# Binding the strand edge of a Streptomyces ATP-binding protein

The binder covers an exposed β-strand edge, the helix beside it and nearby loops on an ATP-binding protein from Streptomyces. This surface mixes nonpolar patches with charged side chains, many of them arginines. All structures and binding effects here are computed estimates that only experiments could confirm.

Target sequence: MKRDSSRLSYDSAEPAGAVRDDLCAHLARWQAEEFANDASVVVSELLSNALRHGRPPVRVACALRRSPDRALRIEVADAGASFDTTLVRARWRHPSFTLEESGRGLFLVDALASRWGDEPTGDGHTVWAVLDPPDG

Starting minibinder, 63 residues: QNIVPIRELFPNLKFDEGESEEEAAKNSFQVIFELTEDGKLIVYEYDPDKGYIPRLISERILQ

Folding the sequences together gives this model.
Amino acid sequence: MKRDSSRLSYDSAEPAGAVRDDLCAHLARWQAEEFANDASVVVSELLSNALRHGRPPVRVACALRRSPDRALRIEVADAGASFDTTLVRARWRHPSFTLEESGRGLFLVDALASRWGDEPTGDGHTVWAVLDPPDG
Amino acid sequence: QNIVPIRELFPNLKFDEGESEEEAAKNSFQVIFELTEDGKLIVYEYDPDKGYIPRLISERILQ
């Protein structure tokens, strides 16, 4: 593998790591580090999904609501074809399902987010998730 | 120069039914990352205490 191959392959881990690191720095400045562990997982899985199945540009938006209750919304949008999350959820119940083989990312998002969904956006697709603060 | 409204970057800022887009923007901090085809990471930030307009805060080539 060439050491200079980073960008031409949006399937590398380097873009997700850079976004995750910058997001965690923003959460710290916003005094919202309680979200960092779950947000890191969610943004990594959503972004990896978009990079694997979508096309650039890929956009990640993270919004921290301060009132009435704190919540973090993460959105990832890409220019690729949409997919049907109903079929993805059905796959999770199939006897052959494994976390490694079956789109682990959305399974983890479903476990960590209080709400999530997806929608088509022009020629692309957006997946969004809302995280509540952890108890205690 | 290139001030980009949050709505053009992302279509939905709202957390709750009934909340206006303006209310959502005033109540939230936001950061937006754009990964471009030519390998750049572009970062915009919105601080509700500094106005209603996202600002470009960095642009770098990923390595």

Each mutant is made from and compared with the reference, the best design so far, beginning with the starting minibinder. Mutations always belong to the binder.

## The paired strands and neighboring helix

Would methionine in place of Phe33 and tyrosine in place of Glu45 likely compromise the binder's hold?

Result: Yes, the predicted hold loosens, and the reference stays. On the binder's first strand, methionine keeps the backbone hydrogen bond to target Val60 but loses the ring's contact with target Leu23. On the second strand, tyrosine trades a salt bridge to target Arg29 for contacts with target His26 and Trp30. Either mutation could be responsible.

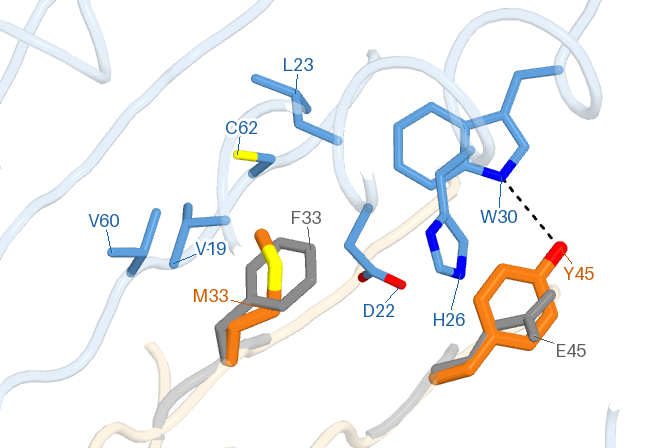
Methionine in place of Phe33 and tyrosine in place of Glu45, with old side chains gray, new ones orange and target residues, including Leu23, His26 and Trp30, blue. Dashes in these pictures mark polar contacts in a single prediction; the text counts only contacts that most of the models share.

Does a mutant with aspartate in place of both Phe10 and Phe29, and glutamine in place of Glu45, bind less well than the reference?

Result: No, it is predicted to bind about as well, and is not kept. Binder loop position 10 loses its contacts along the target strand, and Gln45 only grazes target His26 and Arg29. Binder Asp29 stays against target Trp30 and gains a salt bridge to target Arg66, possibly offsetting those losses.

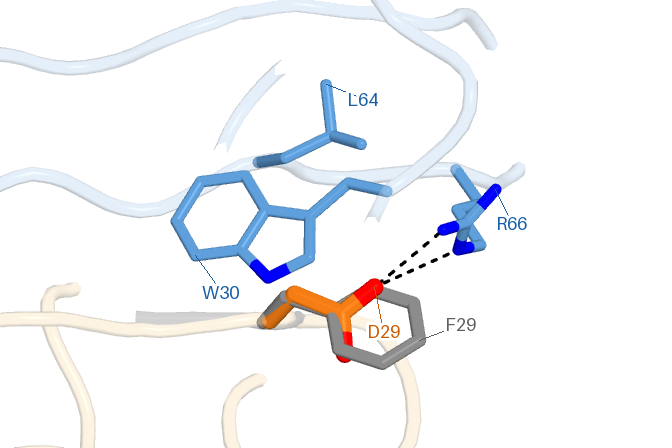
Aspartate in place of Phe29, with target Trp30, Leu64 and Arg66.

Can a mutant with leucine in place of Val31, methionine in place of Phe33 and tyrosine in place of Thr36 out-bind the reference?

Result: No, its predicted binding falls far short, and it is dropped. In the reference, binder Val31 and Phe33 hydrogen-bond to the target strand while their side chains rest against the helix. The mutant cannot be placed reliably, so its contacts offer no explanation.

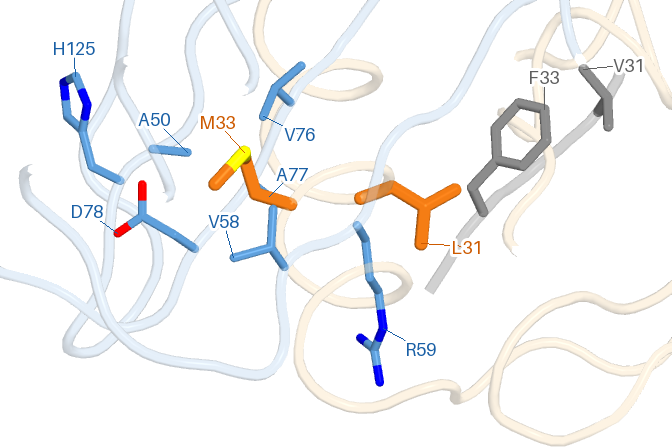
Leucine in place of Val31 and methionine in place of Phe33, overlaid on the reference pose, with target residues including Val58, Arg59 and Val76.

How do leucine in place of Thr36 and glutamate in place of Lys40 look for binding?

Result: Poor; predicted binding deteriorates sharply, so the reference stands. Binder Thr36 only brushes target Pro56, and binder Lys40, on the second strand, has no lasting target contact. The mutant's position is uncertain, and these sparse contacts do not explain the loss.

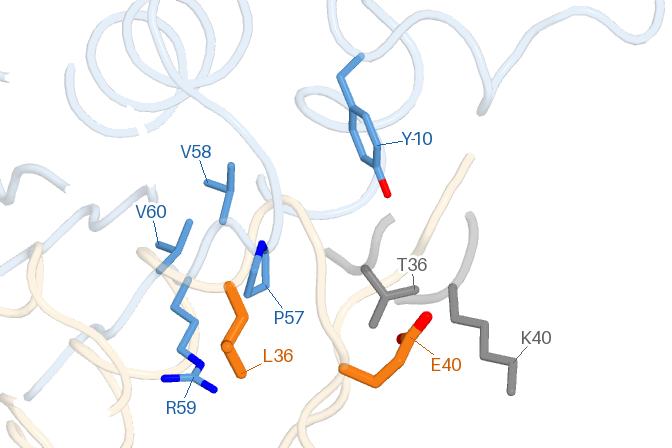
Leucine in place of Thr36 and glutamate in place of Lys40, overlaid on the reference pose, with target Tyr10 and Pro57 through Val60.

## The strand ends and flanking loops

Do aspartate in place of Asn27, phenylalanine in place of Leu35 and leucine in place of Asp49 weaken or strengthen binding?

Result: They weaken predicted binding and are discarded. Target Arg66 gains a salt bridge from binder helix position 27 but loses one from loop position 49. Binder Phe35 reaches further than leucine, adding target Val19 and Val58, while binder Arg60 loses its bridge to target Asp22. Broader contact at one position does not guarantee a better design.

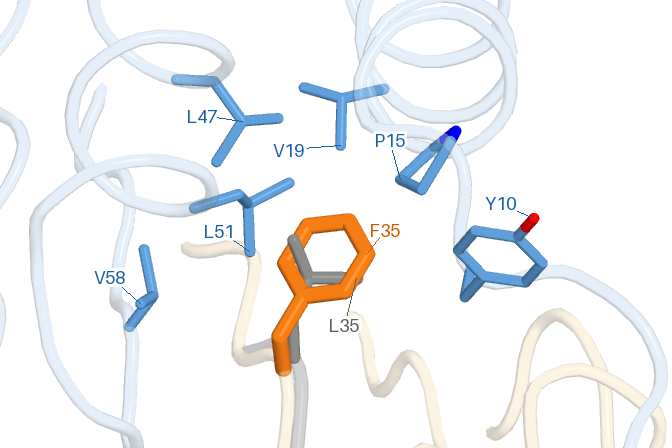
Phenylalanine in place of Leu35, with target residues including Pro15, Val19, Leu47 and Val58.

Would aspartate in place of Phe15 and tyrosine in place of Arg60 likely compromise the hold?

Result: Unlikely; the predicted hold stays about the same, and the reference remains. Binder loop position 15 gives up a broad patch including target Ala63, Ala71 and Arg73. On the binder's third strand, Tyr60 exchanges the bridge to target Asp22 for contact with target Glu14 and Pro15. The binder shifts, which may compensate.

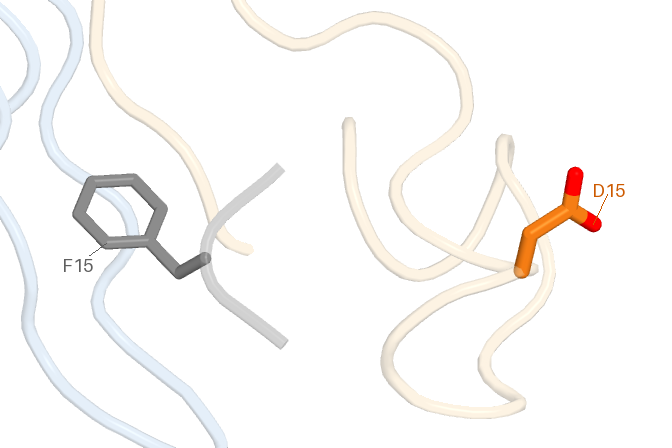
Aspartate in place of Phe15, with the old binder overlaid on the new pose and no target residue near enough to draw.

## Along the target's edge strand

Does a mutant with alanine in place of Gln30, phenylalanine in place of Ile32 and glutamine in place of Tyr52 bind less well than the reference?

Result: No, it is predicted to bind better and becomes the reference. Binder strand positions 30 and 32 still touch target Ala63 and Ala61, respectively, and loop position 52 still lacks a steady partner. Binder Asp16 gains a salt bridge to target Arg115, which may help, but no single mutation can take the credit.

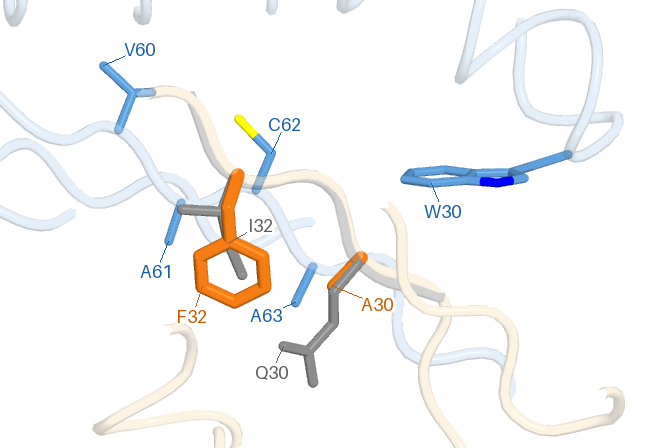
Alanine in place of Gln30 and phenylalanine in place of Ile32, with target Trp30 and Val60 through Ala63.

Can a mutant with lysine in place of Phe29 and proline in place of Glu37 out-bind the reference?

Result: No, it roughly ties in predicted binding and is set aside. Binder Lys29 keeps the backbone bond to target Leu64 and lies against target Trp30, its long carbon chain perhaps standing in for the ring, but brings positive charge near target Arg66. In the binder loop, Pro37 retains target Pro56 and adds target Leu8.

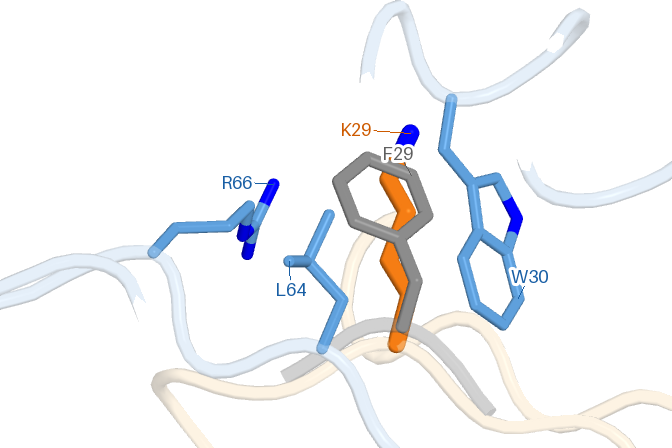
Lysine in place of Phe29, with target Trp30, Leu64 and Arg66.

How do tryptophan in place of Val31, asparagine in place of Leu35 and glutamine in place of Asp49 look for binding?

Result: Poor; modelled binding deteriorates greatly, and none is kept. The binder shifts, with Trp31 pairing with target Val60 instead of Cys62 and occupying the site that held binder Phe33. Binder Asn35 loses leucine's nonpolar contacts, and Gln49 loses the bridge to target Arg66. The bulky ring may favor a slipped strand alignment, though its effect is not isolated.

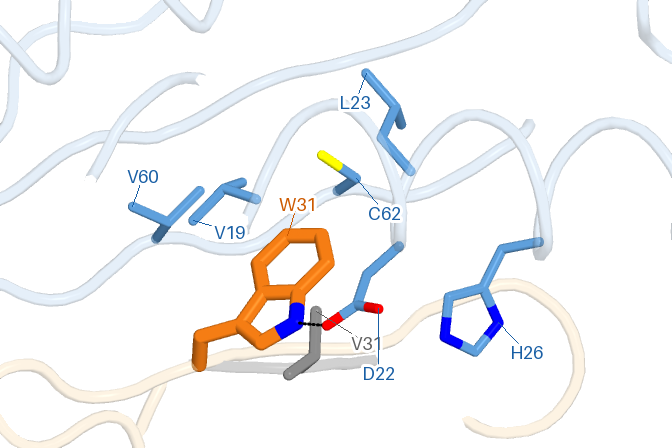
Tryptophan in place of Val31, with the old binder overlaid on the new pose and target residues including Asp22, Leu23, Val60 and Cys62.

Do tryptophan in place of Glu19 and methionine in place of Leu35 weaken or strengthen binding?

Result: Neither; predicted binding is about steady, and the reference is unchanged. In the binder loop, Trp19 replaces a salt bridge to target Arg65 with packing against target Arg65 and Ala71, contacts that binder Phe15 loses. Flexible, nonpolar Met35 preserves leucine's contacts and adds target Val19 and Val58.

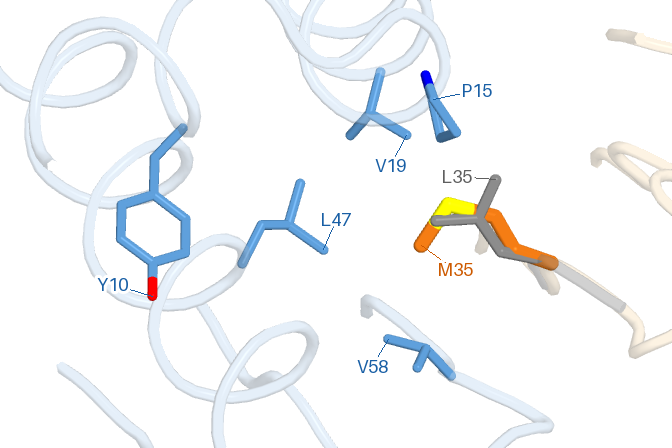
Methionine in place of Leu35, with target Tyr10, Pro15, Val19, Leu47 and Val58.

## Around target Pro56, Arg59 and Trp30

Would histidine in place of Phe32 and threonine in place of Glu37 likely compromise the hold?

Result: Unlikely; the hold is predicted to tighten, and this mutant becomes the reference. Binder position 32 switches from target Ala61 to Arg59, while position 37 stays on target Pro56. Binder Asn12 gains contact with target Arg73 and a hydrogen bond to target Glu75, so the benefit may be partly indirect.

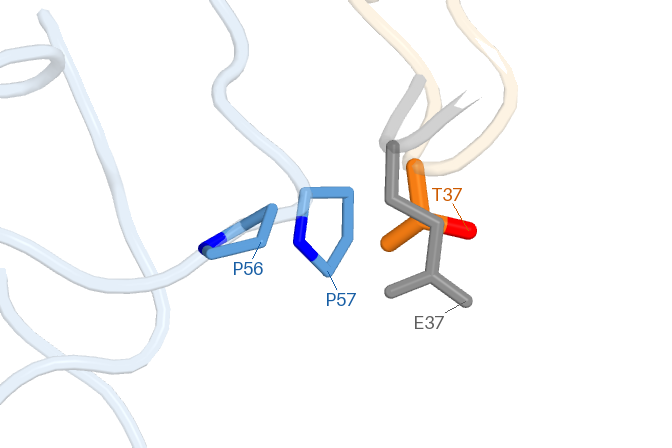
Threonine in place of Glu37, with target Pro56 and Pro57.

Does a mutant with alanine in place of Ser28, leucine in place of Phe29 and glutamate in place of His32 bind less well than the reference?

Result: Yes, it is predicted to bind less well and is dropped. Binder position 28 remains marginal, and Leu29 loses packing against target Leu64 while keeping their backbone bond. Binder Glu32 forms a salt bridge to target Arg59 as binder Glu34 loses its own, suggesting that the acids compete.

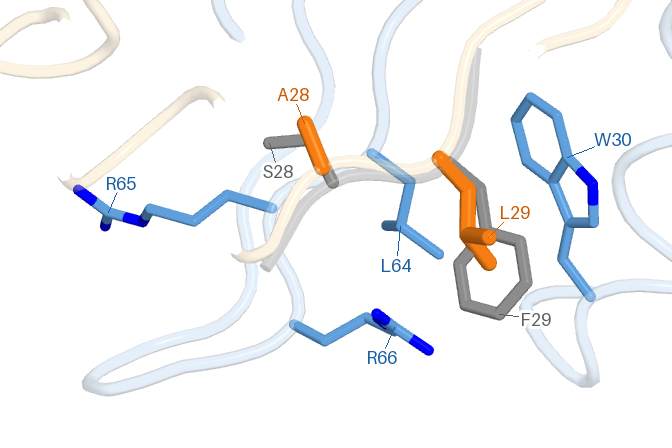
Alanine in place of Ser28 and leucine in place of Phe29, with target Trp30 and Leu64 through Arg66.

Can a mutant with proline in place of Glu21 and glutamate in place of Thr37 out-bind the reference?

Result: Yes, it is predicted to, and both mutations carry forward. The restored Glu37 touches target Pro56, as threonine does, and binder helix position 21 has no stable target contact either way. Elsewhere, binder Leu13, Lys14 and Leu35 gain contacts while Asn12 loses some. Proline might stiffen the binder locally, but the contacts leave the cause open.

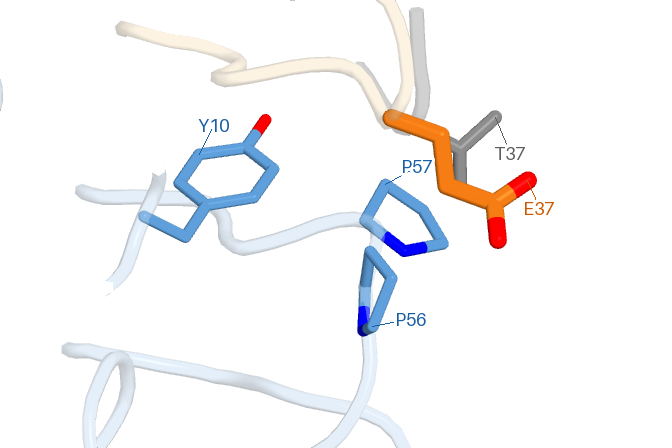
Glutamate in place of Thr37, with target Tyr10, Pro56 and Pro57.

How do leucine in place of Phe29 and glutamine in place of Glu34 look for binding?

Result: Poor; computed binding deteriorates, and the reference stays. Binder Leu29 keeps the same target partners, whereas neutral Gln34 loses the salt bridge to target Arg59 and contact with target Pro57. The missing charge is a plausible cause, although removing the aromatic ring could also matter.

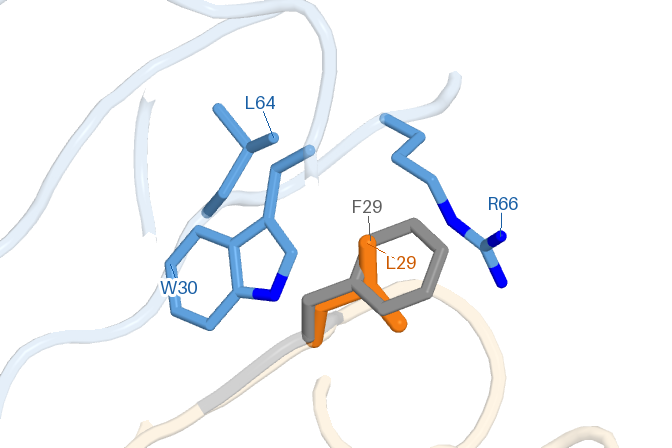
Leucine in place of Phe29, with target Trp30, Leu64 and Arg66.

## The helix face and adjoining strand

Do aspartate in place of Thr36, alanine in place of Arg60 and methionine in place of Leu62 weaken or strengthen binding?

Result: They weaken predicted binding and are not retained. Binder position 36 loses a hydrogen bond to target Tyr10, Ala60 cannot bridge to target Asp22, and Met62, near the chain's end, leaves target Pro15 and Ala18 for Tyr10. Binder Leu35 also loses packing, suggesting that this whole end loosens.

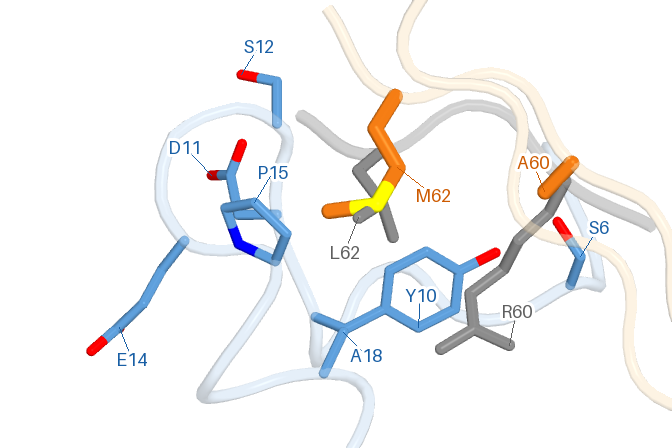
Alanine in place of Arg60 and methionine in place of Leu62, with target residues including Tyr10, Pro15 and Ala18.

Would glutamate in place of Phe29 and tyrosine in place of Phe33 likely compromise the hold?

Result: Yes, the predicted hold is far weaker, and the mutant is dropped. Binder Glu29 adds a hydrogen bond to target Trp30 and a salt bridge to target Arg66. Binder Tyr33 hydrogen-bonds to target Asp22 and the Leu23 backbone but loses packing against Leu23. Since earlier mutants tolerate charge at position 29, a hydroxyl in this largely nonpolar site is the likelier, though unproven, cause.

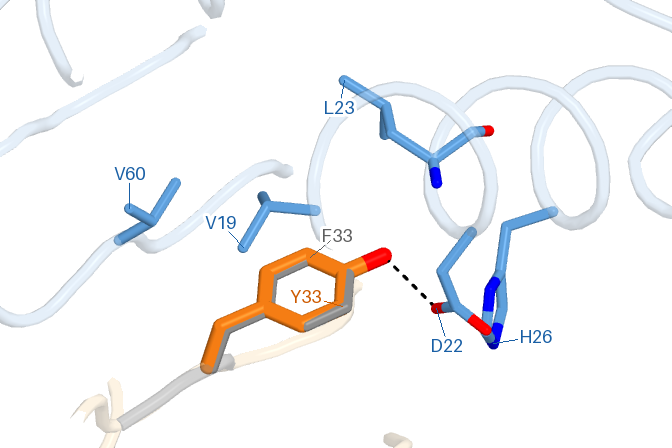
Tyrosine in place of Phe33, with target Val19, Asp22, Leu23, His26 and Val60.

Does a mutant with leucine in place of Ala30 and aspartate in place of Ile53 bind less well than the reference?

Result: No, it is predicted to bind better and becomes the reference. Binder Leu30 still touches target Ala63, perhaps covering it more fully, while loop position 53 has no steady target contact before or after. Binder Phe29 regains packing against target Leu64, and binder Leu13 leaves target Ala63. Neither mutation is tested alone.

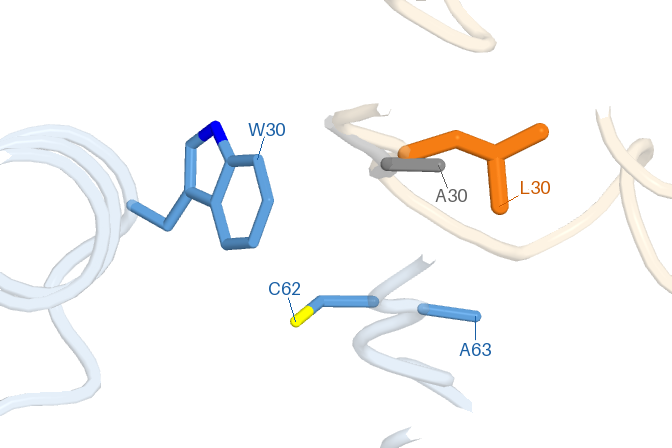
Leucine in place of Ala30, with target Trp30, Cys62 and Ala63.

## The whole interface

This last reference is the best design overall, with far better predicted binding than the start. It differs by carrying Pro21, Leu30, His32, Gln52 and Asp53.

Final sequence: QNIVPIRELFPNLKFDEGESPEEAAKNSFLVHFELTEDGKLIVYEYDPDKGQDPRLISERILQ

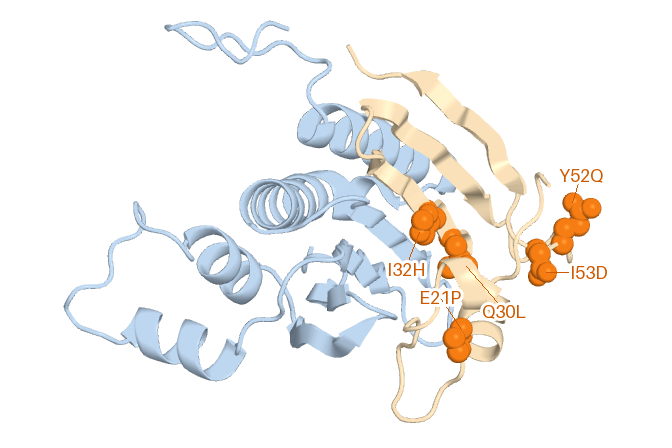
The final complex, with the target pale blue, the binder pale orange and side chains that differ from the start as orange spheres.

The predictions favor a binder strand whose positions 29, 31, 33 and 35 pair through the backbone with target Leu64, Cys62, Val60 and Val58, respectively. Because mutations come in groups, side-chain preferences are inferences. The favored set is compact valine at 31 against target His26 and Trp30, phenylalanine at 33 against target Val19 and Leu23, leucine or methionine at 35 against target Pro15, and glutamate at 34 facing target Arg59. Phenylalanine at 29, leucine at 30 and histidine at 32 complete the best strand, although these positions accept some variety.

The predictions argue against enlarging binder Val31, replacing Phe33 or Thr36, putting an aromatic or small polar residue at 35, or disturbing the Glu34 salt bridge. They favor preserving strand alignment and nonpolar fit over adding polar contacts at their expense.